# A two-helix minibinder on a lipocalin-like domain

The binder covers a mixed surface on a lipocalin-like domain-containing protein from Flavobacteriales: a stretch of strands, the loops around them and a short helix, with acidic side chains among hydrophobic ones. Every complex described here is a computer model, so structures and outcomes alike are predictions, not measurements.

Target sequence: MKKLNILLVVLITLLSCSSNNESPLINYEGKWVLTQMRESIPNSETTGSEMEWQEFYILNADGTFKKSRERNGIITELFGTYTLLSSSNENLLELTYNSESDIIGSCYSNLNEGMYFQSENILFSNWEQCDGPGLKYKKVN

Starting binder, 67 residues: DRWIIRILIRIIERQIEILERIIRRLREQLKGVSDPEERHRIIRQLRELAKIRRRYRYIVIRLERRL

Predicted structure:
């Protein structure tokens, strides 16, 4: 008789459904400011006014975003939509831009940029893995 | 002693070359992937390889300073 096996399967299913502990309930919306840059050579980290440019993202509750970069006194702003993913215990961010621009740090040579959250308040760009700079962002108020 | 250090540097530089070939292959593979989860999986692999390469580069620098 399969009654015991069926009961065990039902119990396992119920436990799985109730234990949906996807990523800490991180509030991703808000402003994410670039706080550190790193180049490929050792001891190349820069912060604050020493960074080659200043930059932030605004992630909106409706799934849209803004990216703003200030470099040499020129402000460039881009817009798009984002999606959140969870994979292998990582919280991931996939940005899709509305238009092409030199400030998109994409590994894909297209309108997409991938990023990952190291914690609820720390975000990194994947661009470093594709010959881009290392870019670390912190969430602000 | 110096010629032993030079042999060690050459060995590690060969390992760096191997890592760079693997990294290039993964970067080329990444260009053909449209699934975001697969993209991030390959990016994780690239992150781990980059850590190893950075460590090897530090070791080479330290060995070169002993010449």
């Amino acid at each position: 008789m399969k009654k015991l096996n069926i009961l065990l399967v039902v119990l396992i299913t119920l436990l799985s459904c109730s234990s949906n502990n996807e990523s800490p309930l991180i509030n991703y919306e808000g402003k994410w400011v670039l706080t550190q840059m790193r180049e490929s050579i050792p001891n190349s980290e820069t912060t604050g006014s020493e960074m080659e440019w200043q930059e932030f993202y605004i992630l909106n509750a409706d799934g849209t975003f803004k990216k703003s970069r200030e470099r040499n006194g020129i402000i460039t702003e881009l817009f798009g939509t984002y999606t959140l993913l969870s994979s292998s215990n990582e919280n991931l961010l996939e940005l899709t831009y509305n238009s092409e621009s030199d400030i998109i740090g994409s590994c894909y040579s297209n309108l997409n940029e991938g990023m990952y959250f190291q914690s609820e308040n720390i975000l990194f760009s994947n661009w470093e893995q594709c010959d881009g700079p290392g870019l670390k962002y912190k969430k602000v108020n | 002693d110096r010629w032993i250090i030079r042999i060690l540097i050459r060995i590690i530089e060969r390992q760096i070359e191997i890592l760079e070939r693997i990294i290039r292959r993964l970067r080329e593979q990444l260009k053909g992937v449209s699934d975001p989860e697969e993209r991030h999986r390959i990016i994780r692999q690239l992150r781990e390889l980059a850590k190893i390469r950075r460590r090897y580069r530090y070791i080479v620098i330290r060995l070169e300073r002993r010449l």

Each trial alters the parent sequence, meaning the best binder so far. Binder positions 24, 27 and 30 lie in its first helix, and the others discussed lie in its second.

## I to F at position 61

Would this variant be predicted to bind better or worse than the parent sequence? Neither; about the same. Binder I61 rests against the target's loop residue P42. The larger F61 finds no lasting partner, and binder Y58 also leaves P42, suggesting that these contacts contribute little. The parent sequence stays.

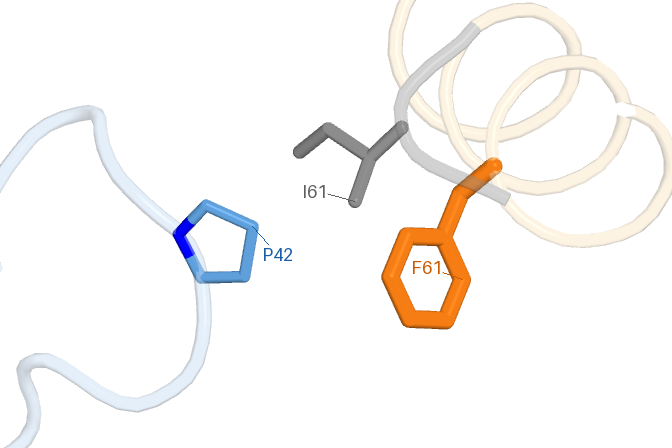
I to F at position 61 near P42, with the old side chain gray, the new one orange and target residues blue. Dashes in these pictures mark polar contacts in a single prediction; the discussion ignores those that don't recur across predictions.

## L to F at position 30, L to M at position 46

Is this pair neutral for predicted binding? No, it is highly detrimental. Binder L30 lies against target C107 and Y108, and L46 against target Q129. The variant has no reliable placement on the target. Both replacements remain hydrophobic, so shape may be the problem, but neither can be singled out. Both are dropped.

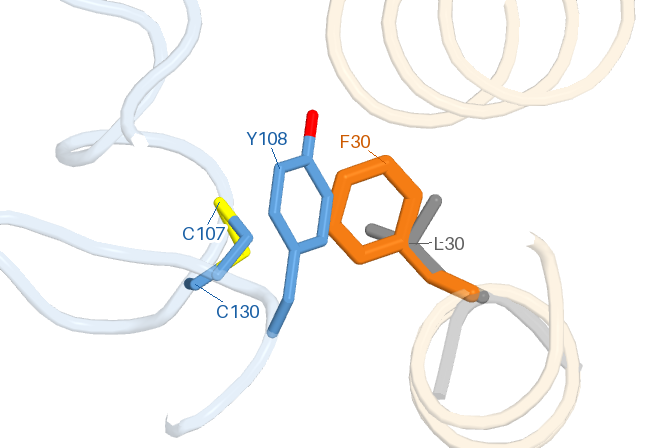
L to F at position 30, overlaid on the earlier pose, with target C107, Y108 and C130.

## H to F at position 40, Y to D at position 58

What effect do these changes have on modelled binding? A favourable one: it improves. Binder H40 touches target L92 and hydrogen-bonds to E94. F40 trades that bond for broader packing across L85, L92, E94 and G114, while D58 loses the tyrosine's contact with target P42. A nonpolar ring plausibly suits these strand leucines, though the two changes are not tested apart. Both are carried forward.

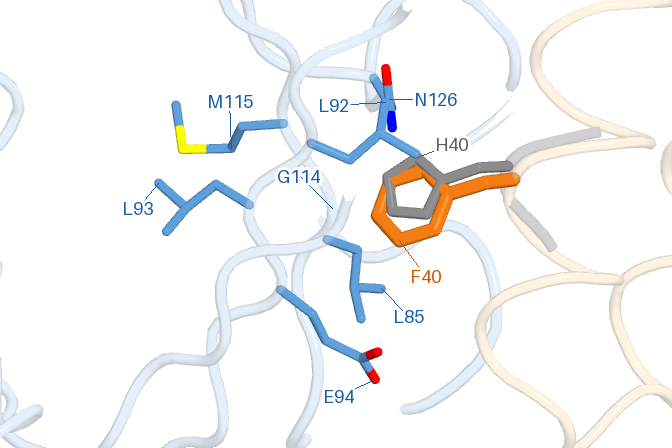
H to F at position 40 among target residues including L85, L92, E94 and G114.

## R to M at position 39, F to M at position 40

Would this variant be expected to bind better or worse? Far worse. Binder R39 forms a salt bridge with target E94 and leans on Y108, while F40 covers the strand leucines. Two methionines remove both charge and ring, and the binder no longer docks convincingly. Either loss could matter, and the pair is discarded.

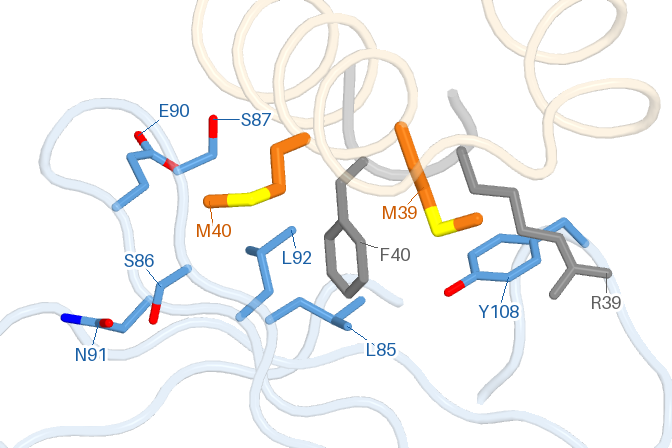
R to M at position 39 and F to M at position 40, with target residues including L85, L92 and Y108.

## R to I at position 27, R to H at position 57

Are these changes neutral as far as predicted binding goes? Yes, roughly. Binder R27 hydrogen-bonds to the backbone of target Q129, touches C130 and pairs with D131; I27 keeps only the C130 contact. R57 merely grazes target S40, and H57 has no steady partner. The polar links at 27 appear dispensable here. The parent sequence stands.

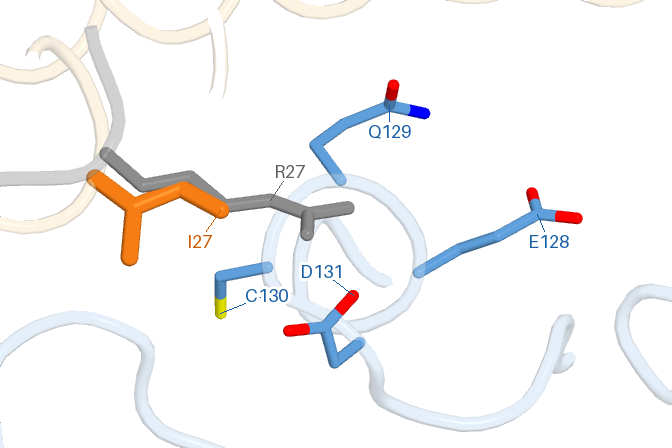
R to I at position 27 beside target E128, Q129, C130 and D131.

## I to L at position 43

How does this change affect computed binding? It improves it. Binder I43 touches target C107, N126 and Q129, whereas L43 touches only N126. Meanwhile, binder R47 gains a hydrogen bond to N126, and R44 loses its salt bridge to target E90. Leucine's different branching may let its neighbours settle better, though the contacts give no clear explanation. L43 is kept.

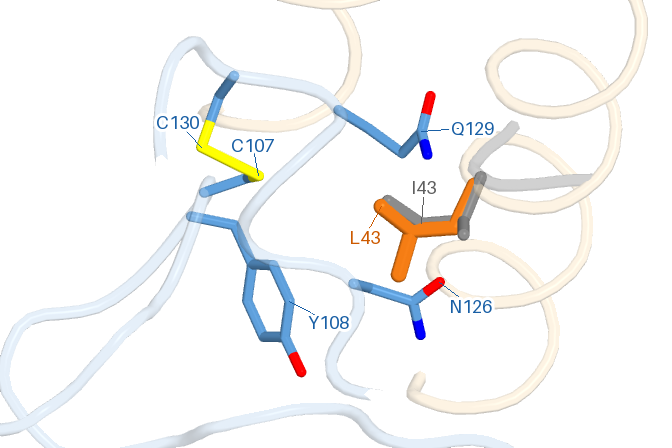
I to L at position 43, with target C107, Y108, N126, Q129 and C130.

## R to Q at position 39

Would glutamine here give better or worse predicted binding? Much worse. Binder Q39 still lies against target Y108, but the salt bridge to E94 is gone. Because this change comes alone, it suggests that the position needs arginine's charge or reach. R39 stays.

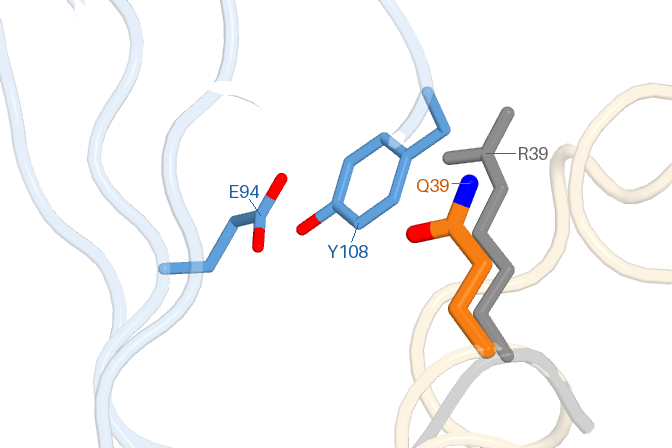
R to Q at position 39, with the old binder overlaid on the new pose, near target E94 and Y108.

## R to N at position 39, R to Q at position 44

Is this pair neutral in the model? No, predicted binding suffers greatly. In the parent sequence, R39 meets target E94 and Y108, while R44 hydrogen-bonds to target S88 and touches E90. With both charges removed, no dependable binding position emerges. Given the previous trial, losing R39 could suffice. Neither change is retained.

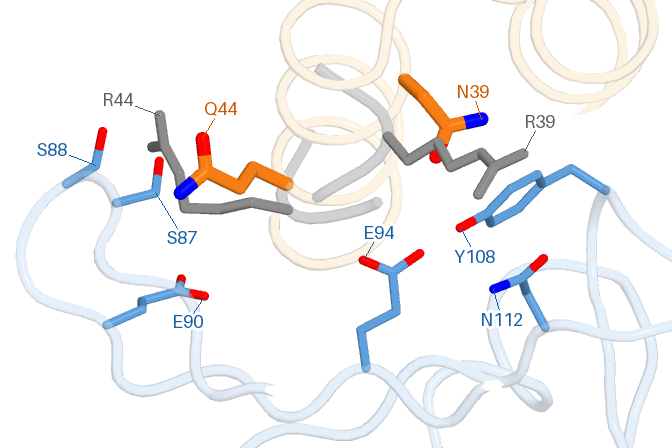
R to N at position 39 and R to Q at position 44, with target residues including S88, E90, E94 and Y108.

## L to I at position 46

What does this swap do to predicted binding? It strengthens it. Both side chains sit against target Q129, so the differences lie elsewhere. Binder R54 now touches target R38, and R57 reaches P42 and hydrogen-bonds to the S40 backbone, while R47 loses its bond to N126. Isoleucine may seat the helix more favourably against that loop. I46 joins the parent sequence.

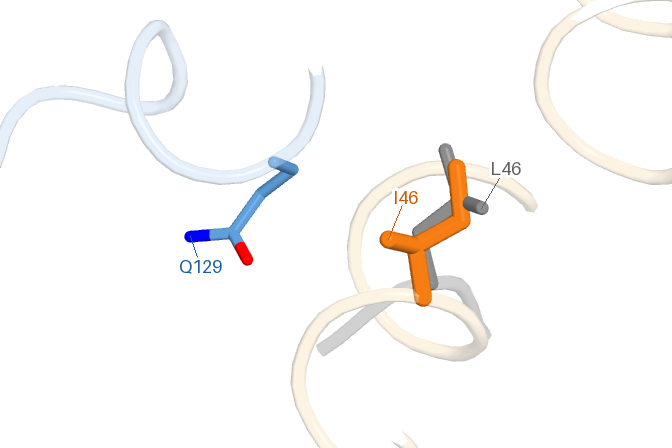
L to I at position 46 beside target Q129.

## R to Q at position 44, A to I at position 50

Would this variant bind better or worse in the model? Worse. Binder R44, again salt-bridged to target E90 in this parent sequence, gives way to a glutamine that only hydrogen-bonds there. I50 reaches target Q129, where A50 has no steady contact. Lost charge or added crowding could be responsible. The pair is set aside.

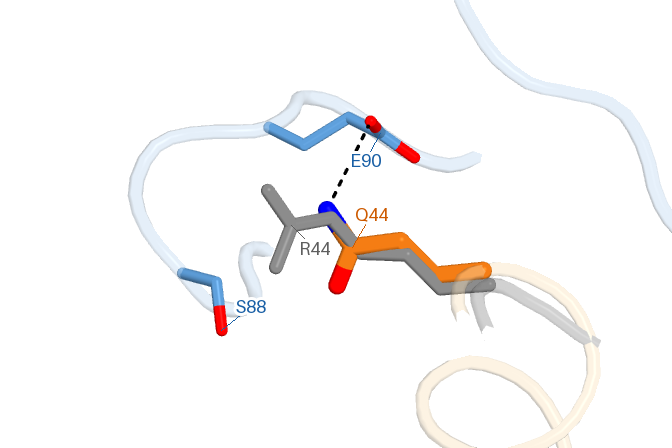
R to Q at position 44 near target S88 and E90.

## R to Q at position 27

Is this change neutral for predicted binding? No, it is detrimental. Binder Q27 gives up arginine's contacts with target Q129, C130 and D131 and lies against C107 and Y108 instead. Lost charge alone is an unconvincing explanation, since the I27 variant holds level; the relocation may matter more. The parent sequence is unchanged.

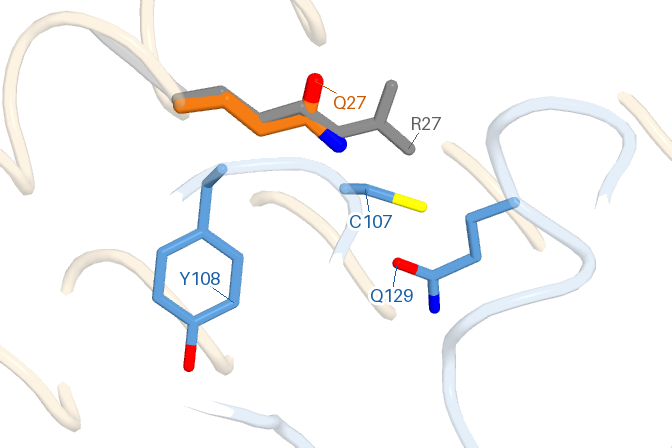
R to Q at position 27, with the old binder overlaid on the new pose, near target C107, Y108 and Q129.

## R to E at position 39, R to L at position 47

What is the expected effect of this pair on binding? Strongly unfavourable. Here binder R39 touches target Y108, while R47 pairs with E90 and lies along Y116 and Q129. The variant cannot be placed with confidence. E39 may be repelled by target E94, and L47 cannot form a salt bridge, but their shares are unknown. Both arginines remain.

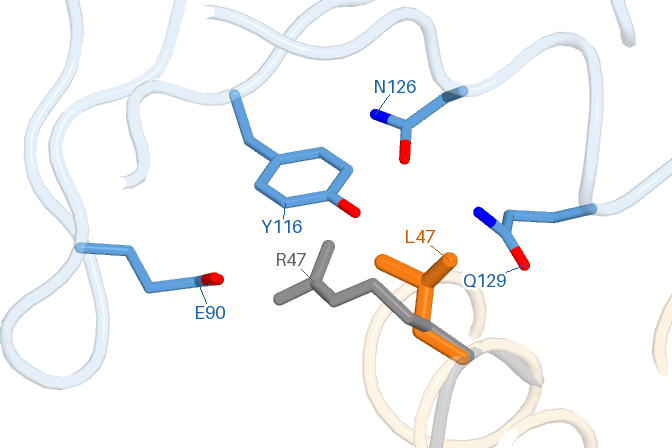
R to L at position 47, overlaid on the earlier pose, with target E90, Y116, N126 and Q129.

## R to Q at position 27, E to L at position 37

Would this combination be predicted to bind better or worse? Better. Binder L37 packs against target L85, where E37 has no lasting contact. Q27 loses C130 and D131 but this time keeps the hydrogen bond to the Q129 backbone. Binder R44 and R54 gain bonds to the backbones of target S88 and S40, respectively. Since Q27 alone does worse in the same parent sequence, the gain points to L37, probably through added hydrophobic cover. Both are carried forward.

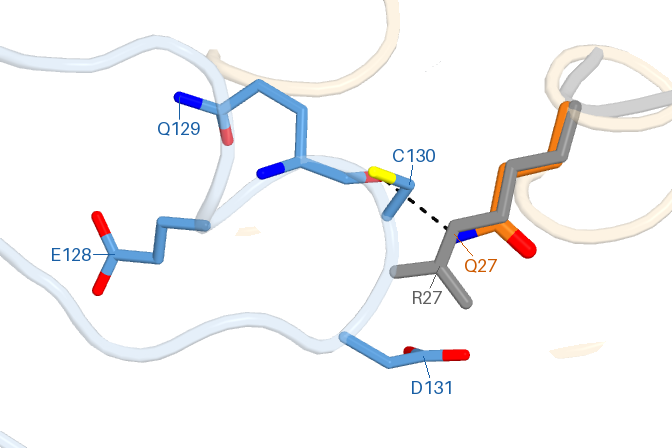
R to Q at position 27 beside target E128, Q129, C130 and D131.

## L to F at position 30, I to A at position 46

Do these changes leave modelled binding unaltered? No, it falls sharply. Binder L30 meets target Y108 and I46 meets Q129, but the variant has no trustworthy docking position. F30 may crowd its site, or A46 may leave a gap. F30 now appears in two large setbacks, though never alone. Neither change is adopted.

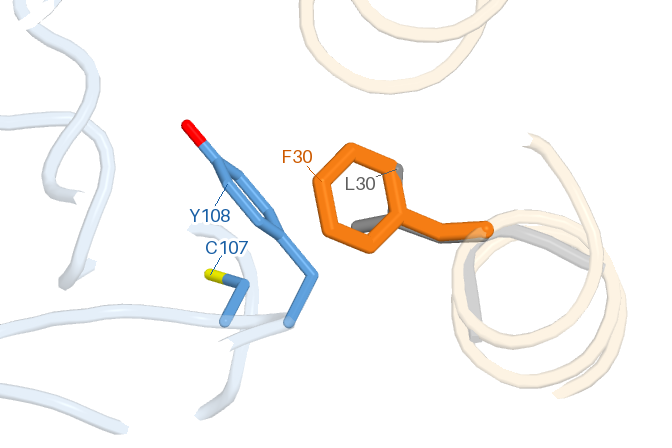
L to F at position 30, overlaid on the earlier pose, with target C107 and Y108.

## R to N at position 24, R to L at position 57

How does this pair affect predicted binding? Hardly at all. Binder N24 loses arginine's salt bridge to target D131. L57 still touches target P42 but loses the hydrogen bond to the S40 backbone. Binder R54 also releases S40 and exchanges target E45 for E128 as its salt-bridge partner. These outlying polar links seem replaceable. The parent sequence stays.

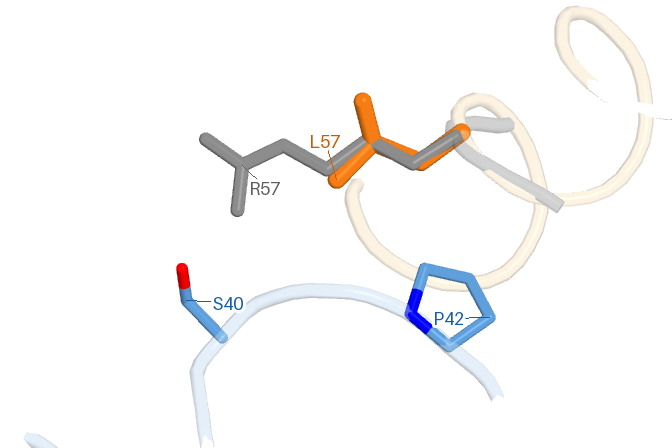
R to L at position 57 near target S40 and P42.

## R to F at position 47

Would a ring here make predicted binding better or worse? Far worse. Binder R47 pairs with target E90 and lies along Y116 and Q129. F47 instead meets L92, C107, Y108 and N126, and the binder shifts. A50 gains target Q129, but L37 leaves L85, and F40 leaves E94 and G114. The new packing apparently cannot repay the lost salt bridge and disturbed strand contacts. R47 stays.

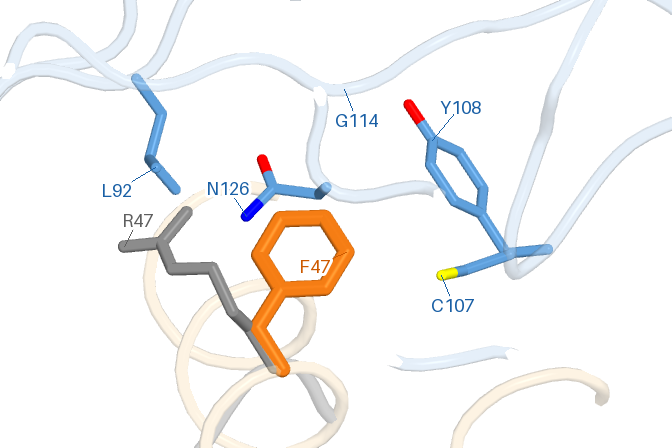
R to F at position 47, with the old binder overlaid on the new pose, among target L92, C107, Y108, G114 and N126.

## The resulting binder

The best design carries Q27, L37, F40, L43, I46 and D58. It is predicted to bind far better than the starting binder, with a confidently modelled interface.

Final sequence: DRWIIRILIRIIERQIEILERIIRRLQEQLKGVSDPLERFRILRQIRELAKIRRRYRDIVIRLERRL

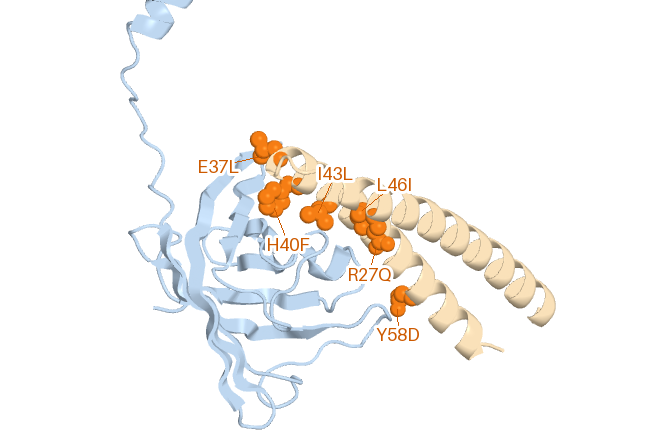
The whole final complex, with the target pale blue, the binder pale orange and side chains that differ from the start as orange spheres.

## What this target wants from a binder

The predictions favour arginine at binder positions 39 and 47, facing target E94 and E90, alongside hydrophobic cover of target L85 and L92 from binder L37 and F40. Shape matters near the target's short helix, where leucine is preferred at binder position 43 and isoleucine at 46. Keeping binder L30 against target Y108 and R44 near S88 and E90 looks prudent, though that evidence comes only from paired changes.

Binder positions 24, 57 and 61 appear more tolerant, and the result at 27 depends on the replacement and its company. The models argue against removing the charge at 39 or 47 and, less certainly, against a bulky ring at 30.